Antibody Fv variants against cell division protein ZapA

The target is cell division protein ZapA from Balneolaceae: MKSVKVTILGKQYPLKVEDSEEETIKRIARYVDDKFRQYKQELNKQPDTTVMSLAALAIAEELFEERKQNRELNQQEEKVMKEVNESLDDFVDEITS

The starting Fv, numbered sequentially along each chain: VH: QVQLQESGPGLVKPSETLSLTCTVSGFSPIIAPVHWVRQAPGKGLEWLGVIIFLGATNYNTPFTSRLTISVDTSKNQFSLKLSSVTAADTAVYYCAHELIGYFAHWGQGTLVTVSS VL: EIVLTQSPDFQSVTPKEKVTITCRASQSVEYYLHWYQQKPDQSPKLLIKHASTLAYGIPSRFSGSGSGTDFTLTINSLEAEDAATYYCQQGKTLQTTFGQGTKLEIK

All structures and binding outcomes here are computed predictions, and none has been checked by experiment.

The first mutant is H:A32K (H: and L: mark the binder's heavy and light chains; unprefixed residues are the target's). This CDR-H1 alanine only grazes E61. When the replacement is introduced, predicted binding is weakened. Lysine could in principle pair with E61, but no reliable pose emerges, perhaps because the long side chain lacks room.

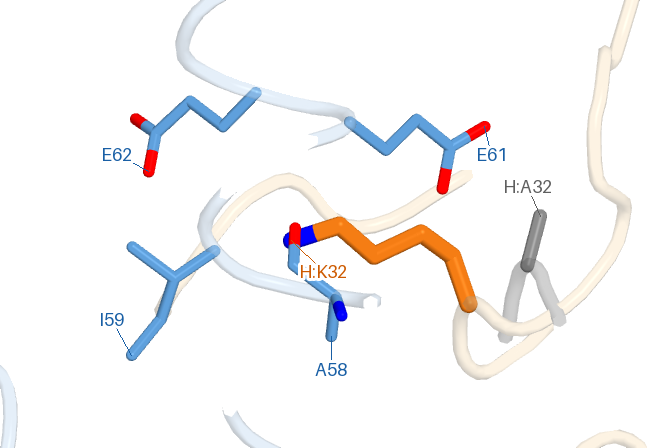
H:A32K near A58, I59, E61 and E62, with the old side chain gray, the new one orange and target residues blue. Throughout, dashed lines are the polar contacts of just the one model drawn; the description keeps to bonds found in a majority of the models.

H:P33D + L:Y56R replaces a CDR-H1 proline that brushes Y39 and a CDR-L2 tyrosine resting on Q69. With this pair, the binder is expected to bind more tightly, and it becomes the running best. H:D33 forms a salt bridge with K35 and lies against Y39, hydrogen-bonding to it. L:R56 keeps the Q69 contact and adds a hydrogen bond to N70, while H:I52 reaches L43. The new polar pairings probably help, though neither replacement can be credited alone.

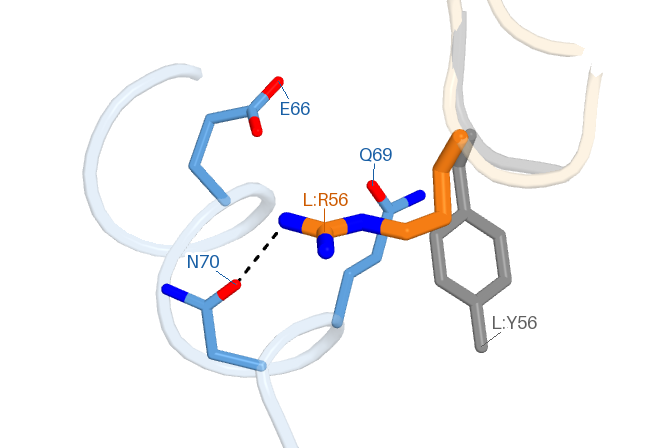
L:Y56R near E66, Q69 and N70, with the old binder overlaid on the new pose.

H:D33S + H:I100F changes that aspartate and the CDR-H3 isoleucine seated among Y31, K35, A58, I59 and E62. Following these replacements, the target is predicted to be bound far worse than by the running best. No dependable complex is modelled. Serine gives up the charge facing K35, and phenylalanine may fit the isoleucine's site poorly.

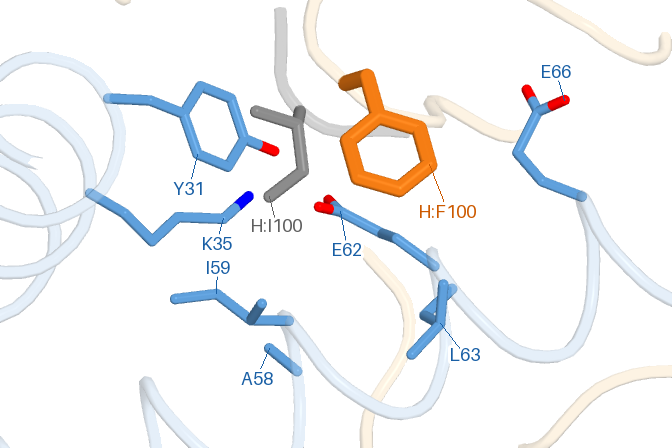
H:I100F among Y31, K35, A58, I59 and E62.

H:N58Y replaces a CDR-H2 asparagine that touches and hydrogen-bonds to E42. The mutant is modelled to bind much more weakly. Its placement is uncertain, but tyrosine is probably too long to reproduce the amide's close polar contact.

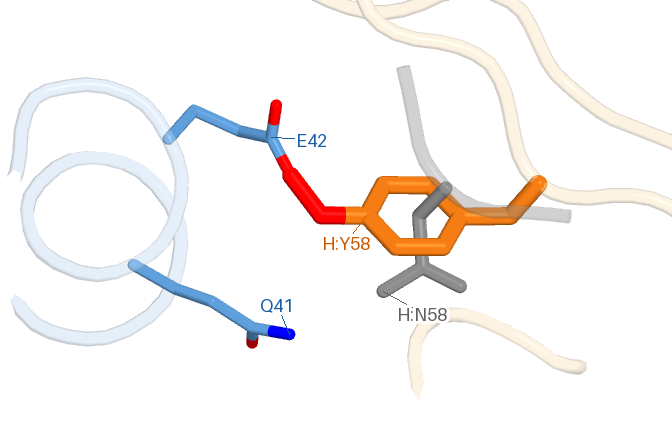
H:N58Y beside Q41 and E42.

L:Y32E alters a CDR-L1 tyrosine that lies against Y31 and D34 and hydrogen-bonds to the latter. The predicted effect is strongly detrimental, with no trustworthy pose. Losing the ring while setting a negative charge beside D34 is a likely cause.

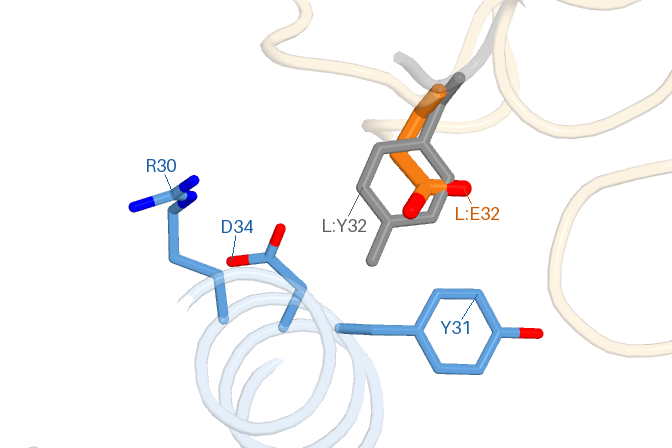
L:Y32E beside R30, Y31 and D34.

L:E30D shortens a CDR-L1 glutamate that forms a salt bridge with R30 but sits near the like-charged D34. When it is introduced, predicted binding improves, and the replacement is carried forward. Aspartate still touches R30 and remains near D34, yet loses the salt bridge. Elsewhere, L:R56 trades its N70 hydrogen bond for a salt bridge with E72. The local contacts do not explain the gain.

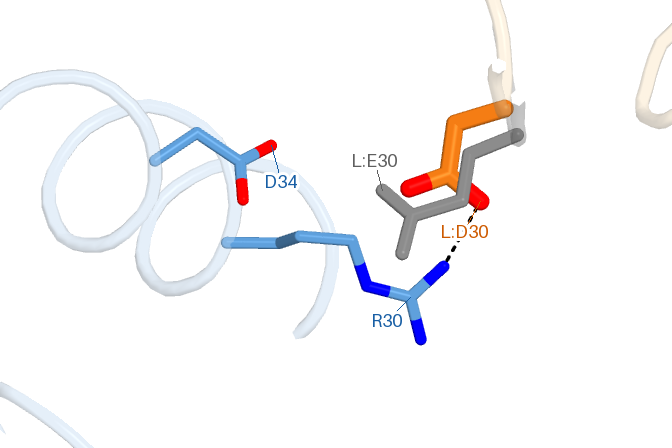
L:E30D beside R30 and D34.

H:I100F alone puts a ring where isoleucine meets Y31, K35, A58, I59 and E62. With it, the binder is expected to bind far less tightly. No pose is assigned with confidence. Phenylalanine is thus damaging even with H:D33 intact, plausibly because a flat ring matches this site less well than a branched aliphatic group.

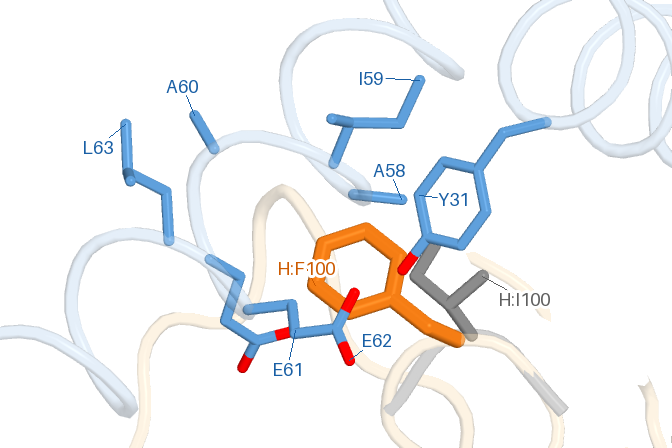
H:I100F overlaid on the earlier pose, near Y31, A58, I59 and E62.

L:Y31R replaces the CDR-L1 tyrosine that leans on R27. Following this change, the target is predicted to be bound far worse than by the running best. The binding geometry is unresolved. The loss of a ring against R27 may be responsible, possibly compounded by repulsion between the arginines.

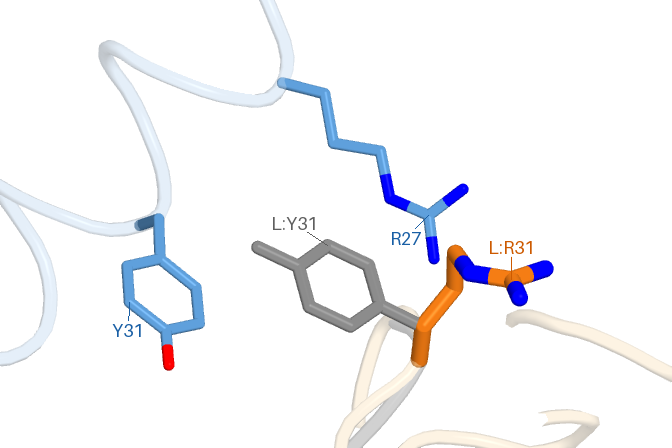
L:Y31R overlaid on the earlier pose, near target R27 and Y31.

H:L99Q changes a CDR-H3 leucine lying along E61, E62 and E65. This mutant is computed to bind much more weakly and has no reliable pose. Despite the acidic surroundings, the leucine probably covers the glutamates' nonpolar stems, a role that suits glutamine poorly.

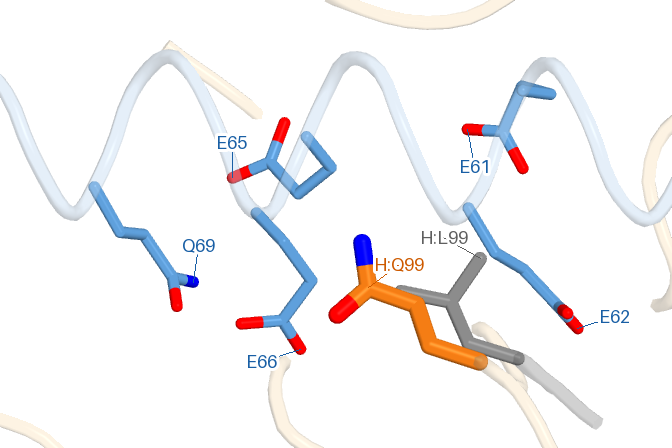
H:L99Q near E61, E62 and E65.

L:D30S + L:Y32V replaces the aspartate next to R30 and the tyrosine contacting Y31 and D34. The predicted effect is severely detrimental, leaving no credible complex. Valine cannot supply tyrosine's ring or hydroxyl, which would agree with L:Y32E, but the serine may also contribute.

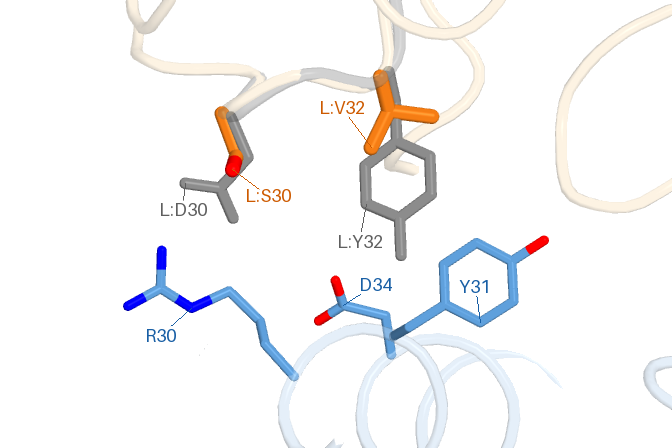
L:D30S + L:Y32V overlaid on the earlier pose, near R30, Y31 and D34.

L:Y31D puts an acid in place of the tyrosine against R27. When it enters the running best, predicted binding is greatly weakened, and the pose is uncertain. Since both charges fare badly here, the tyrosine's aromatic surface seems to matter more than charge pairing with R27.

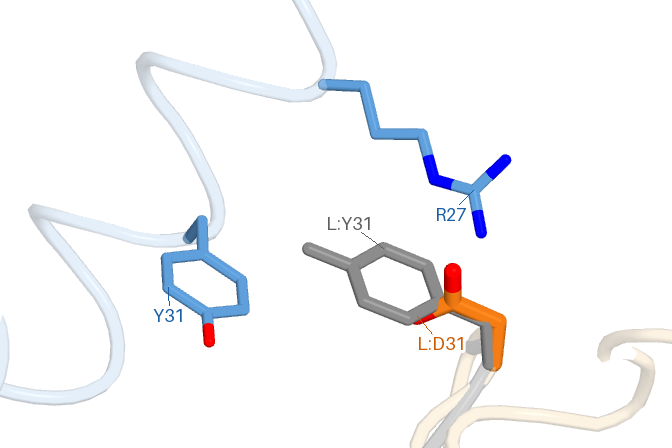
L:Y31D overlaid on the earlier pose, near target R27 and Y31.

H:A56R extends a CDR-H2 alanine that scarcely reaches E42 and L43. With it, the binder is expected to bind about as tightly, so alanine stays. Arginine hydrogen-bonds to the E42 backbone and rests on L43, which H:L54 no longer touches. L:R56 exchanges E72 for E66 and N70, and L:K92 approaches the like-charged R30. Gains and losses appear to cancel.

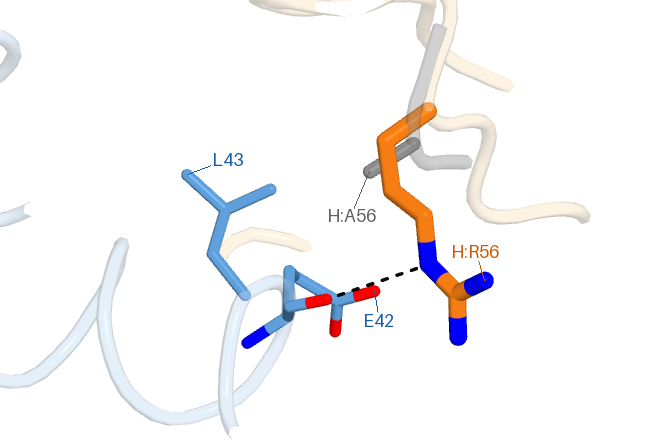
H:A56R beside E42 and L43.

L:G91Y adds a side chain to a CDR-L3 glycine whose backbone hydrogen-bonds to Q38. Following it, the target is predicted to be bound far worse. No convincing pose results. The ring may crowd the interface or bend the loop away from Q38.

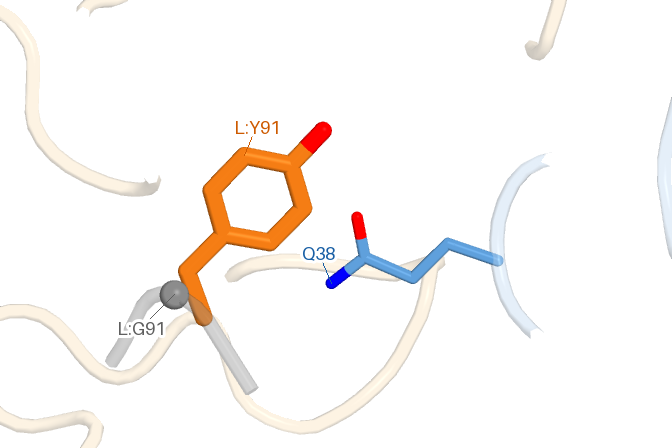
L:G91Y overlaid on the earlier pose, near Q38.

H:F53P replaces a CDR-H2 phenylalanine touching Y39, L54 and L57. This mutant is predicted to bind much more strongly and becomes the running best. Proline keeps Y39 and L54 but gives up L57, and H:I31 loses contact with E61. Meanwhile H:L54 meets target L54, and H:A56 settles against E42. The smaller, more rigid residue may shape the loop so that its neighbours sit closer.

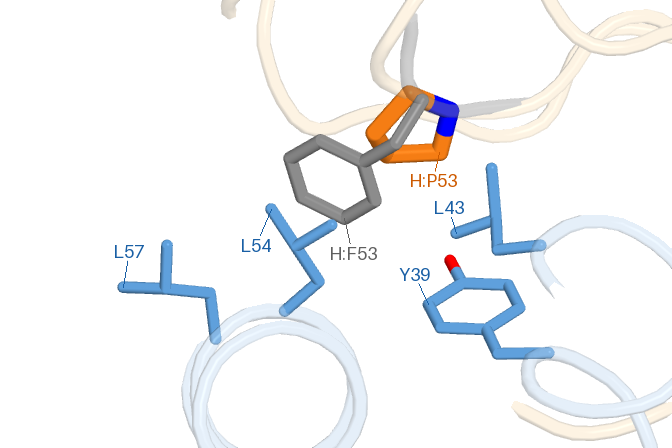
H:F53P among Y39, L43, L54 and L57.

H:D33N + H:I100L changes the aspartate paired with K35 and Y39, along with the isoleucine among Y31, K35, A58, I59 and E62. The predicted effect is detrimental. Asparagine retains the Y39 contacts but loses the salt bridge, while leucine touches the same residues as isoleucine. L:K49 gains a salt bridge with E62, and H:I52 leaves Y39. The missing charge is a plausible cause, though leucine's different shape cannot be excluded.

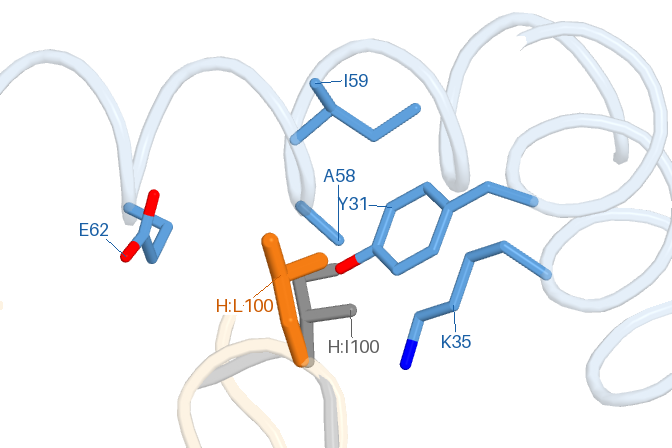
H:I100L among Y31, K35, A58, I59 and E62.

H:H97Y + H:I100Y replaces the same isoleucine and a CDR-H3 histidine that hydrogen-bonds to E61. When both are introduced, predicted binding is sharply weakened. The complex cannot be placed reliably, and two tyrosines may be more bulk than this loop can fit against the helix.

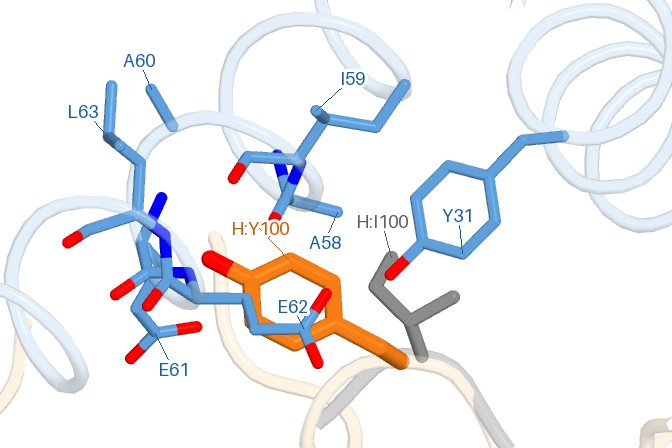
H:I100Y overlaid on the earlier pose, near Y31, A58, I59 and E62.

H:I100Y alone changes the isoleucine between Y31, K35, A58, I59 and E62 while leaving H:H97 in place. The binder is expected to bind less tightly. Tyrosine hydrogen-bonds to the backbone of Y31 and K35 and touches those residues and I59, but loses A58 and E62, again suggesting a poorer fit for a ring. The drop is milder than for the pair, implying that H:H97Y adds harm there.

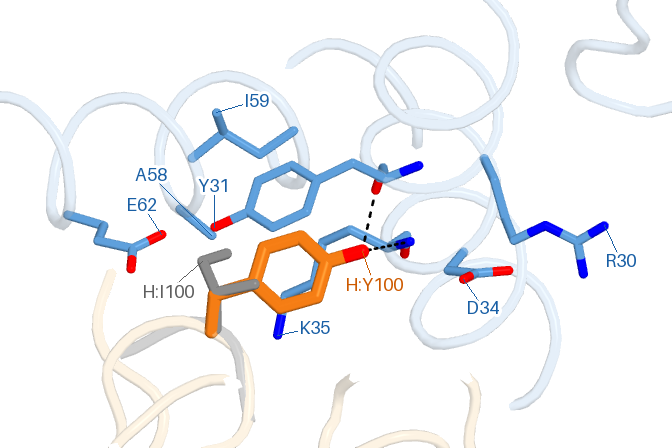
H:I100Y among Y31, K35, A58, I59 and E62.

L:H50K replaces a CDR-L2 histidine resting on Y31. Following it, the target is predicted to be bound about as well as by the running best, which keeps histidine. Lysine holds on to Y31, adds a hydrogen bond to it and forms a salt bridge with E62, while L:L94 gains contact with E42. The cost of desolvating and ordering a lysine may offset these additions.

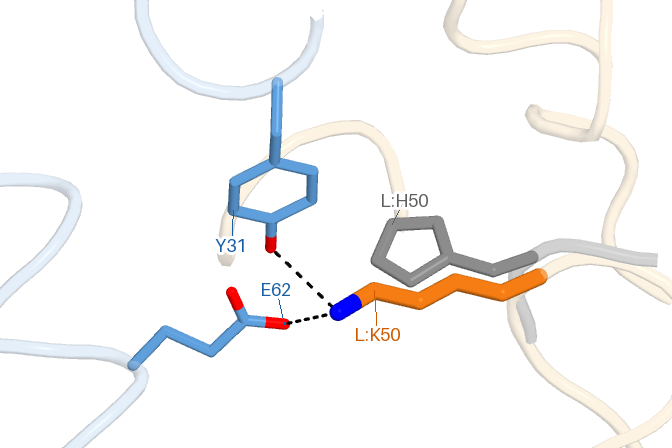
L:H50K beside Y31 and E62.

The best design overall carries H:P33D + H:F53P + L:E30D + L:Y56R and is predicted to bind far better than the start, with a confidently modelled interface: VH: QVQLQESGPGLVKPSETLSLTCTVSGFSPIIADVHWVRQAPGKGLEWLGVIIPLGATNYNTPFTSRLTISVDTSKNQFSLKLSSVTAADTAVYYCAHELIGYFAHWGQGTLVTVSS VL: EIVLTQSPDFQSVTPKEKVTITCRASQSVDYYLHWYQQKPDQSPKLLIKHASTLARGIPSRFSGSGSGTDFTLTINSLEAEDAATYYCQQGKTLQTTFGQGTKLEIK

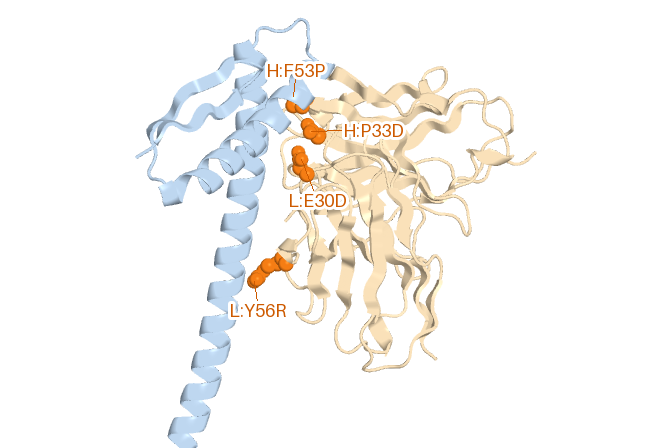
The final complex, with the target pale blue, the binder pale orange and side chains that differ from the start as orange spheres.

Against this largely helical site, the predictions favor aliphatic side chains in CDR-H3: isoleucine at H:100 among Y31, K35, A58, I59 and E62, and leucine at H:99 along the glutamates. In CDR-H2 they favor a compact proline at H:53, with H:I52 and H:L54 covering Y39, L43 and L54. Polar partners surround these patches. H:D33 and H:E98 offer acids to K35, L:K92 and L:K49 offer bases to D34 and E66, and H:N58, H:H97 and H:Y102 hydrogen-bond to E42, E61 and E62.

On the light chain, the predictions favor tyrosines at L:31 and L:32, although only the latter shows a clear contact in the final model, along with aspartate over glutamate at L:30 and glycine at L:91 beside Q38. Arginine at L:56 is supported only jointly with H:D33. They disfavor aromatic replacements at H:58, H:100 and L:91, lysine at H:32, glutamine at H:99 and charged replacements of the CDR-L1 tyrosines. Extra polar contacts from basic residues at H:56 or L:50 bring no predicted gain.